Biochemist: The target is an SCP2 sterol-binding domain-containing protein from a Candidatus Bathyarchaeota archaeon.

Target sequence: MSDPFSILKENLEGNLDRITPVIKGWSKVFQFKVSDGEPFYIEFKNDKATVVKGEHKSPIATLIIKKEDLVKIIRGELDANQAFFKGVLKISGNILETLNLKKVLDTLRK

Starting minibinder: MSEEEEIERELDEIERELDNEEIKEVIELMRFFLRELRKLKAKPKLSEEEEKEKRSILISLRRLRKQLRELAEEVKRREEEENQ

A model of the two together, with the target as the first chain:
């Protein structure tokens, strides 16, 4: 499976019990603009994570990245901080909140 | 004092002033960028790609610095509310 939307949707929505301690009290939207694919966002609300096709009106941060590179980050094959440093991952909005997103993704790779 | 040295000093000051996990994580990221910038600046000659990388790192550091200041102000505000 090489579609980052499908991977994230399955991982986040299927493993709420694993991420609940990290996302408790969050009200945050992270937009993904996949340069060679369709946009989607992750909404953290009511101690849940949902992954939704399209663009949100008011994301806290927007992550711009190629499909292949995003899959590598999800799988832990490419470190997100390294990707940001190298410009492979571009971030607009609140960079600091993307560190919180990284914690959620790191939790799912156990 | 160079921009990098000013940033390092500011990170040290904030870390001493605020015992906060979010602050520590941001400082760690910024220190990573500073270390990588120093490696580039230590080279006698940079490729065109390395010059782009250096500029990008500086832009990112300036963005992170601004956002860190905003976070630090928010953390101080939260602590004041908890003490009332």
């Amino acid at each position: 499976m090489s579609d980052p939307f499908s991977i994230l949707k399955e991982n986040l929505e299927g493993n709420l019990d694993r991420i609940t301690p990290v996302i408790k009290g969050w009200s945050k939207v992270f937009q993904f603009k996949v340069s060679d694919g369709e946009p989607f966002y992750i909404e953290f609300k009511n101690d849940k994570a949902t992954v939704v096709k399209g663009e949100h009106k008011s994301p806290i941060a927007t992550l711009i990245i190629k499909k292949e590179d995003l899959v590598k980050i999800i799988r832990g094959e490419l470190d997100a901080n390294q990707a940001f440093f190298k410009g492979v991952l571009k971030i607009s909005g609140n960079i600091l909140e993307t560190l919180n997103l990284k914690k959620v993704l790191d939790t799912l790779r156990k | 004092m160079s921009e990098e040295e000013e940033i390092e000093r500011e990170l040290d000051e904030i870390e001493r002033e605020l015992d906060n996990e979010e602050i520590k994580e941001v400082i760690e990221l910024m220190r990573f960028f500073l270390r990588e910038l120093r490696k580039l600046k230590a080279k006698p000659k940079l490729s065109e790609e390395e010059e782009k990388e250096k500029r990008s790192i500086l832009i990112s550091l300036r963005r992170l610095r601004k956002q860190l200041r905003e976070l630090a102000e928010e953390v101080k505000r939260r602590e004041e509310e908890e003490n009332q």

Structural biologist: All structures and binding changes here come from computation, not from laboratory measurement.

Biochemist: In the binder's second helix, Phe32 rests against the target's Gln82 and Phe85, and Phe33 against its Phe84 and Phe85. What happens to affinity with methionine in place of Phe32 and tyrosine in place of Phe33?

Structural biologist: Predicted affinity falls sharply, and no reliable complex emerges. Losing one ring and adding a hydroxyl to the other may disrupt an aromatic cluster, though either swap could be responsible.

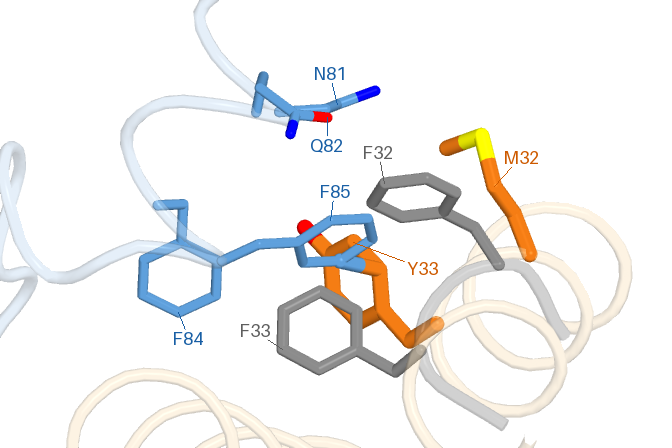
Methionine at 32 and tyrosine at 33 near target Phe84 and Phe85, with old side chains gray, new ones orange and target residues blue. In every panel, a dashed line is a polar contact in that particular model; the text counts only contacts that most of the models share.

Biochemist: On that helix, Leu29 touches the target's Asn81. Say whether lysine in place of Leu29, with tryptophan in place of Phe32, raises binding.

Structural biologist: It doesn't; predicted binding drops steeply, and the binder's placement is uncertain. Burying a charge could be costly, as could fitting the larger ring.

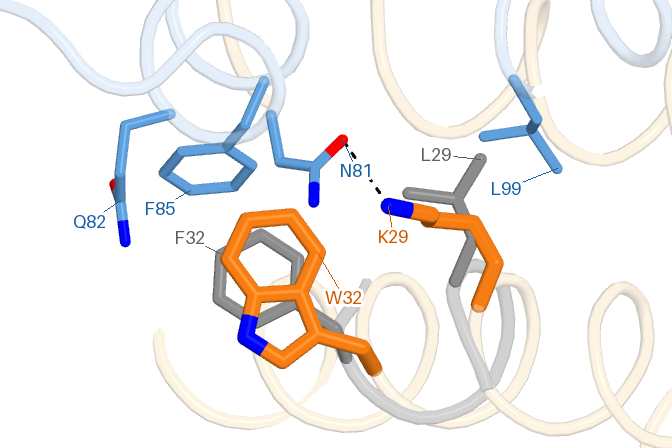
Lysine at 29 and tryptophan at 32 near target Asn81, Gln82 and Phe85.

Biochemist: Val26, in the second helix, meets the target's Leu96, while Glu53, in the third, grazes its Phe85 and Lys86. What is the expected change with methionine in place of Val26 and tryptophan in place of Glu53?

Structural biologist: A predicted decrease. Methionine keeps the Leu96 contact and tryptophan lies against Phe85 and Lys86. The binder's Glu22 now reaches Leu96, but its Gln67 stops nestling there, so the added bulk may shift the fit.

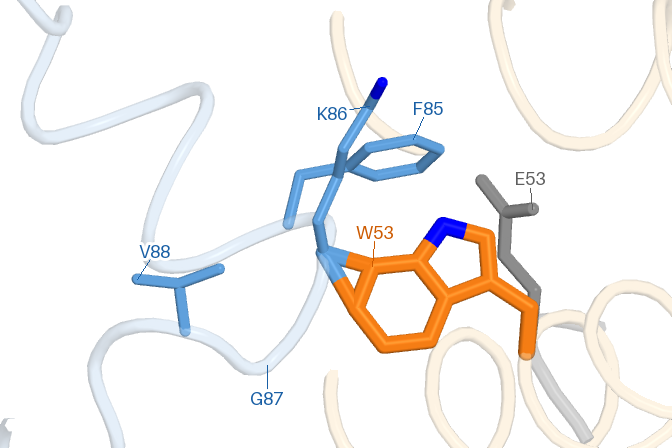
Tryptophan at 53 near target Phe85 and Lys86.

Biochemist: Ser60, in the third helix, skims the target's Phe84. What happens with asparagine in place of Ser60 and alanine in place of Val26?

Structural biologist: Predicted affinity rises greatly, and this becomes the working design. Alanine still touches the target's Leu96, asparagine settles against Phe84, and the binder's Leu64 now reaches Leu96. A smaller residue may allow closer seating while a longer one fills a gap, but their contributions aren't separable.

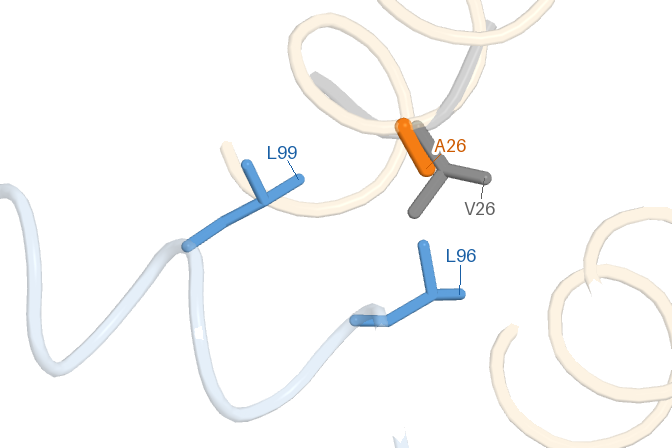
Alanine at 26 near target Leu96 and Leu99.

Biochemist: Further along the third helix, Leu64 covers the target's Ile95 and Leu96, and Leu71 also meets Leu96. Say whether glutamate in place of Leu64, with phenylalanine in place of Leu71, raises binding.

Structural biologist: It doesn't; modelled binding is much weaker. Phenylalanine keeps its contact, but glutamate only brushes Ile95, and the binder's Gln67 loses its hydrogen bond to Leu96's backbone. A carboxylate probably suits this greasy patch poorly.

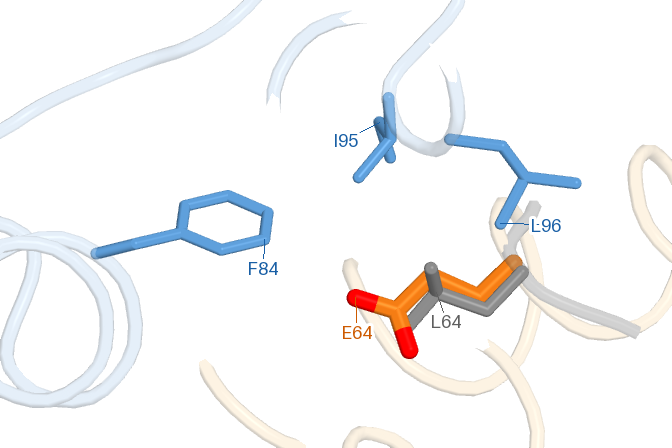
Glutamate at 64 near target Ile95 and Leu96.

Biochemist: Glu25, in the second helix, forms a salt bridge with the target's Lys103. What change is expected with serine in place of Glu25 and isoleucine in place of Phe32?

Structural biologist: None to speak of in the prediction. The bridge goes, and the binder's Arg63 loses a hydrogen bond to the target's Gly93. Isoleucine keeps Phe85 but not Gln82, while the binder's Leu29 gains Phe84. Neither the bridge nor this ring seems essential.

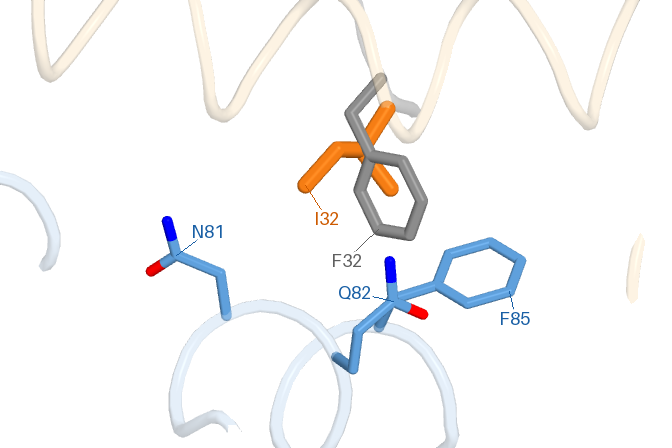
Isoleucine at 32 near target Gln82 and Phe85.

Biochemist: Gln67, in the third helix, hydrogen-bonds to the target's backbone at Gly93, Ile95 and Leu96, the last of which Ala26 touches. What happens with leucine in place of Gln67 and asparagine in place of Ala26?

Structural biologist: Predicted affinity plunges, with no trustworthy arrangement to inspect. Leucine's side chain cannot make those bonds, and asparagine brings polarity beside Leu96; either might explain it.

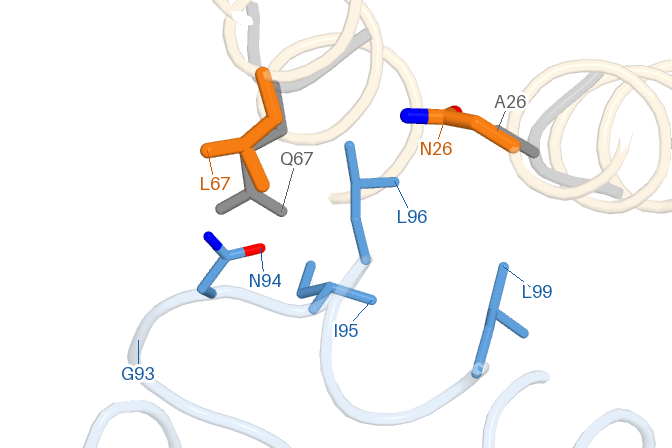
Leucine at 67 and asparagine at 26 near target Gly93, Ile95 and Leu96.

Biochemist: Glu22, in the second helix, hydrogen-bonds to the target's Asn100. Say whether tyrosine in place of Glu22, with valine in place of Phe32, raises binding.

Structural biologist: It doesn't; computed binding is flat. Tyrosine bonds to Asn100 and the backbone of the target's Leu96 and Glu97. Valine makes no lasting contact, and the binder's Glu25 loses its salt bridge, so gains and losses may cancel.

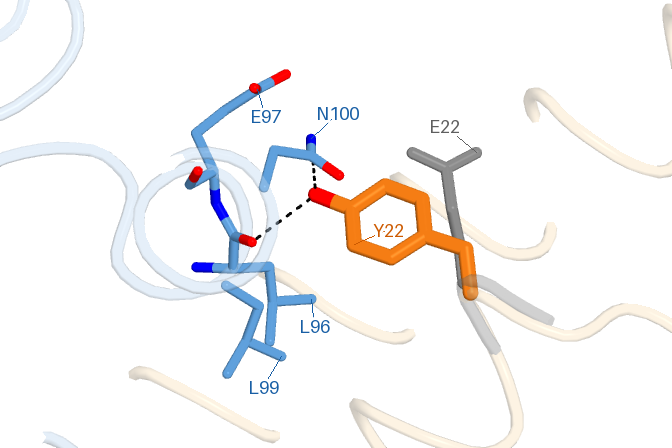
Tyrosine at 22 near target Leu96, Glu97 and Asn100.

Biochemist: Glu53 still just brushes the target's Phe85. What is the expected change with glutamine in place of Glu53 and isoleucine in place of Phe32?

Structural biologist: Essentially none is predicted. Glutamine stays marginal, isoleucine holds Phe85, and the binder's Leu29 again gains Phe84, perhaps compensating for the missing ring.

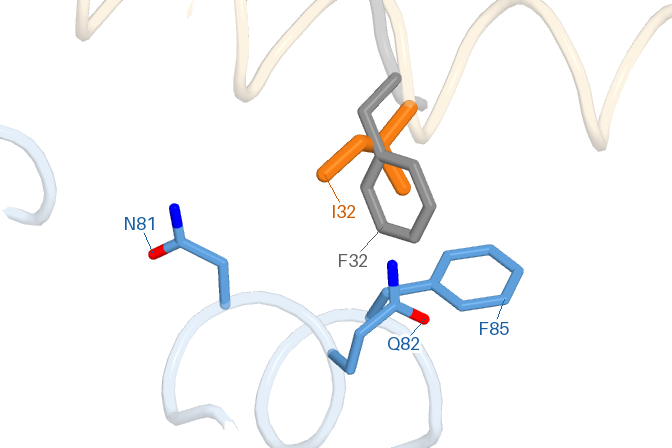
Isoleucine at 32 near target Asn81, Gln82 and Phe85.

Biochemist: Glu21, in the second helix, grazes the target's Lys103, and Leu68, in the third, its Leu96. What happens with glycine in place of Glu21 and tyrosine in place of Leu68?

Structural biologist: Predicted affinity holds steady. Glycine makes no stable contact and tyrosine hardly reaches Leu96, suggesting peripheral positions. The binder's Phe32 gains Asn81, while its Glu25 loses Lys103 and its Leu64 loses Leu96.

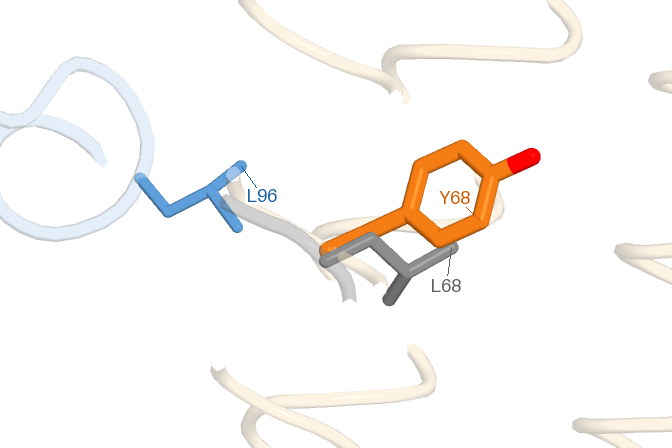
Tyrosine at 68 near target Leu96.

Biochemist: Glu36, a turn beyond Phe33, also leans on the target's Phe85. Say whether tyrosine in place of Glu36, with valine in place of Phe33, raises binding.

Structural biologist: It doesn't; it lowers predicted binding. Tyrosine touches Phe85 and hydrogen-bonds to the target's Lys86, but valine loses both Phe84 and Phe85, and the binder's Gln67 loses its bond to Leu96. The new contacts probably cannot replace the ring at 33.

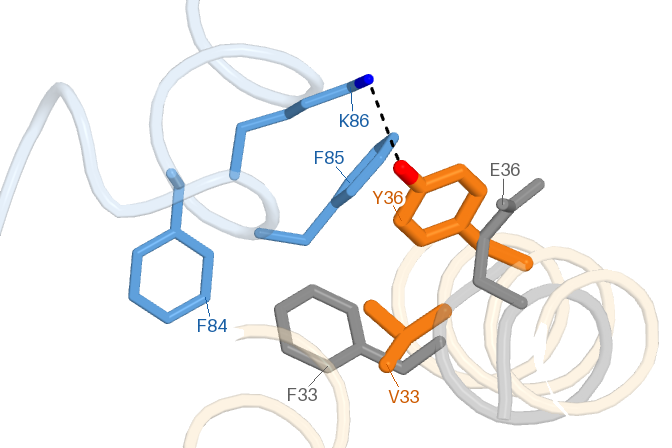
Tyrosine at 36 and valine at 33 near target Phe84, Phe85 and Lys86.

Biochemist: What change is expected with tryptophan in place of Glu25, which pairs with the target's Lys103, and proline in place of Leu68, at the fringe of its Leu96?

Structural biologist: A large predicted decrease, without a dependable bound structure. Proline may distort the helix beside the binder's Gln67, or tryptophan may crowd the interface. The lost salt bridge alone seems insufficient, given the serine variant.

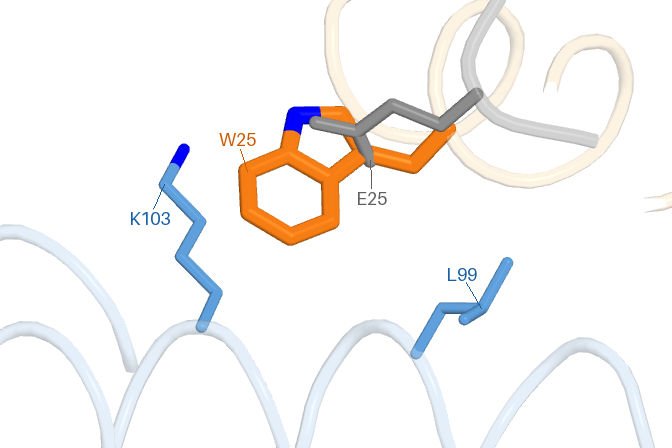
Tryptophan at 25 near target Leu99 and Lys103.

Biochemist: Arg63, in the third helix, bonds to the target's backbone at Ile91 and Gly93 and lies against Ile95. What happens with glutamate in place of Arg63 and asparagine in place of Glu25?

Structural biologist: Modelled affinity stays level. Glutamate only skims Ile95, and asparagine the target's Leu99. The binder's Glu21 takes over the bridge to Lys103, possibly compensating, but the contacts don't explain why losing arginine's bonds costs so little.

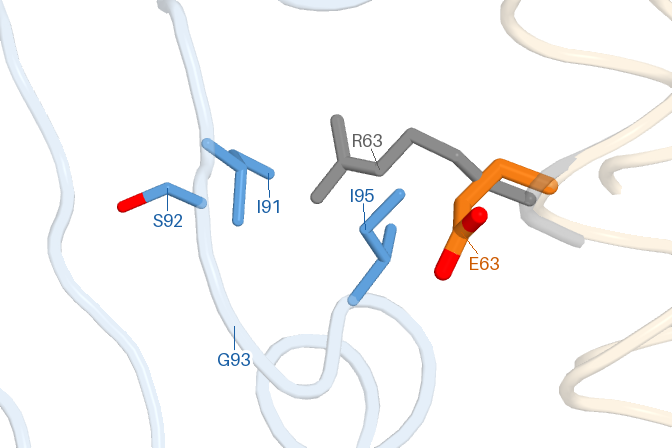
Glutamate at 63 near target Ile91, Gly93 and Ile95.

Biochemist: Take Glu25 again, paired with the target's Lys103, and Leu64, over its Ile95 and Leu96. Say whether aspartate in place of Glu25, with methionine in place of Leu64, raises binding.

Structural biologist: It does in the prediction, and the working design takes both swaps. Aspartate keeps the bridge and methionine both hydrophobic partners, though the binder's Leu71 leaves Leu96 and its Gln67 lies less closely against Ile95. Flexible methionine may fit better, but the contacts don't establish which swap helps.

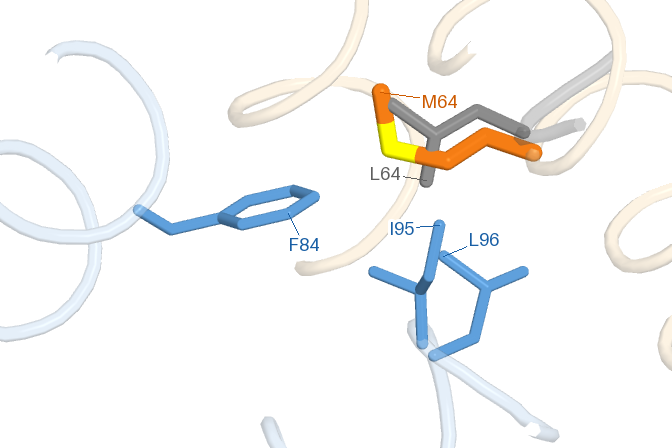
Methionine at 64 near target Phe84, Ile95 and Leu96.

Biochemist: Lys45, in a binder loop, has no regular target partner, and Glu53 grazes the target's Phe85. What is the expected change with arginine in place of Lys45 and methionine in place of Glu53?

Structural biologist: Nothing appreciable is predicted. Arginine stays unengaged, and methionine rests on Phe85, perhaps too peripherally to matter.

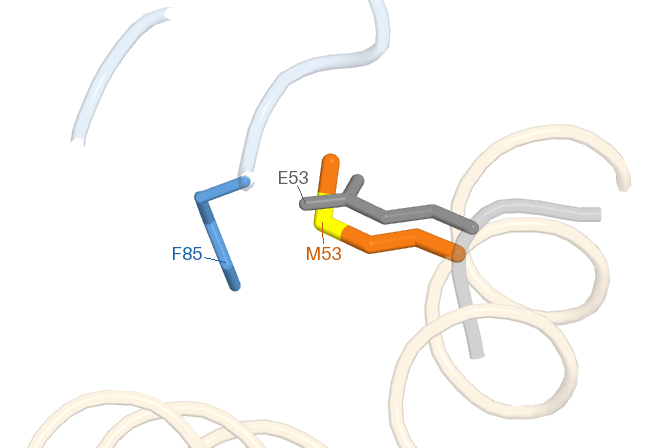
Methionine at 53 near target Phe85.

Biochemist: What happens with proline in place of Phe33, which touches the target's Phe84 and Phe85, and aspartate in place of Glu53?

Structural biologist: Predicted affinity falls a long way. Proline keeps only Phe85, and the binder's Glu22 loses its bond to Asn100. Aspartate bridges to the target's Lys86 and the binder's Met64 gains Phe84, but losing the ring and straining the helix probably outweigh that.

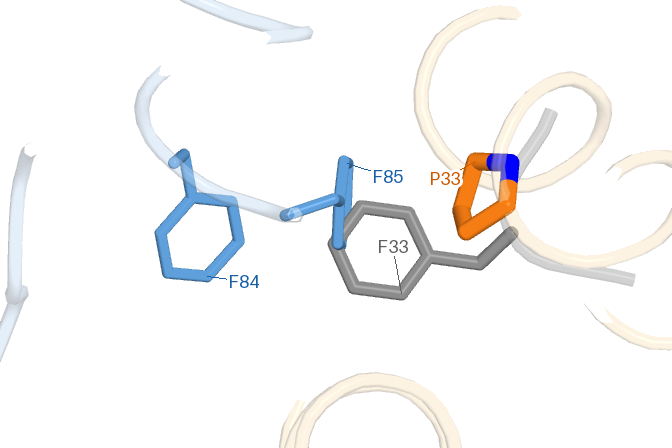
Proline at 33 near target Phe84 and Phe85.

Biochemist: Asp25 pairs with the target's Lys103, and Leu29 now touches its Asn81 and Leu99. Say whether serine in place of Asp25, with tyrosine in place of Leu29, raises binding.

Structural biologist: It doesn't; predicted binding is about the same. Serine gives up the bridge, while tyrosine keeps leucine's partners, adds Phe84 and hydrogen-bonds to Asn81's backbone. There seems to be room for a ring here.

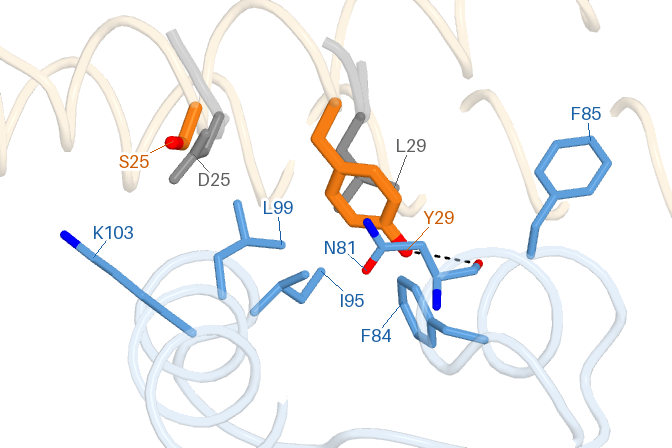
Tyrosine at 29 and serine at 25 near target Asn81, Phe84, Leu99 and Lys103.

Biochemist: Which design comes out best, and what does this target want?

Structural biologist: The working design, carrying Asp25, Ala26, Asn60 and Met64, has a confidently modelled interface and far better predicted binding than the start.

Final sequence: MSEEEEIERELDEIERELDNEEIKDAIELMRFFLRELRKLKAKPKLSEEEEKEKRSILINLRRMRKQLRELAEEVKRREEEENQ

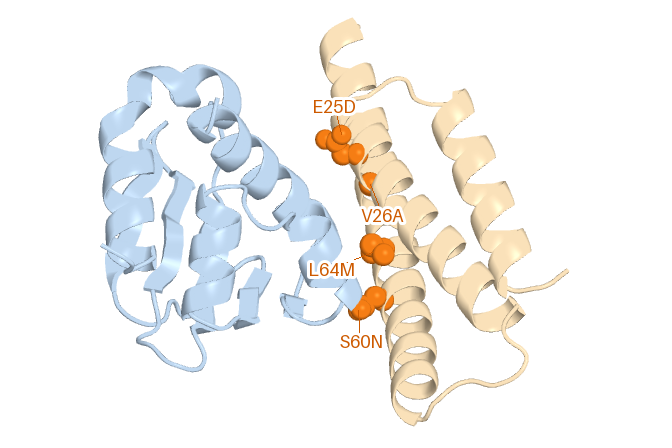
The final complex, with the target pale blue, the binder pale orange and side chains differing from the start as orange spheres.

Structural biologist: The predictions favor covering two hydrophobic patches on the target. At Phe84 and Phe85, they favor the binder's Phe33, supported by Asn60, with leucine or tyrosine at 29 and phenylalanine or isoleucine at 32. At Ile95 and Leu96, they favor a small residue at 26, a flexible hydrophobe at 64, and Gln67 bonding to the target's backbone. Aspartate at 25 complements the target's Lys103, although that bridge and the bonds from the binder's Arg63 appear dispensable, and extra contacts from position 53 bring no evident gain.

They argue against replacing Phe33 or Gln67, putting charge at 29 or 64, and inserting proline into the contacting helices. Because every variant pairs two swaps, each single-position preference remains an inference.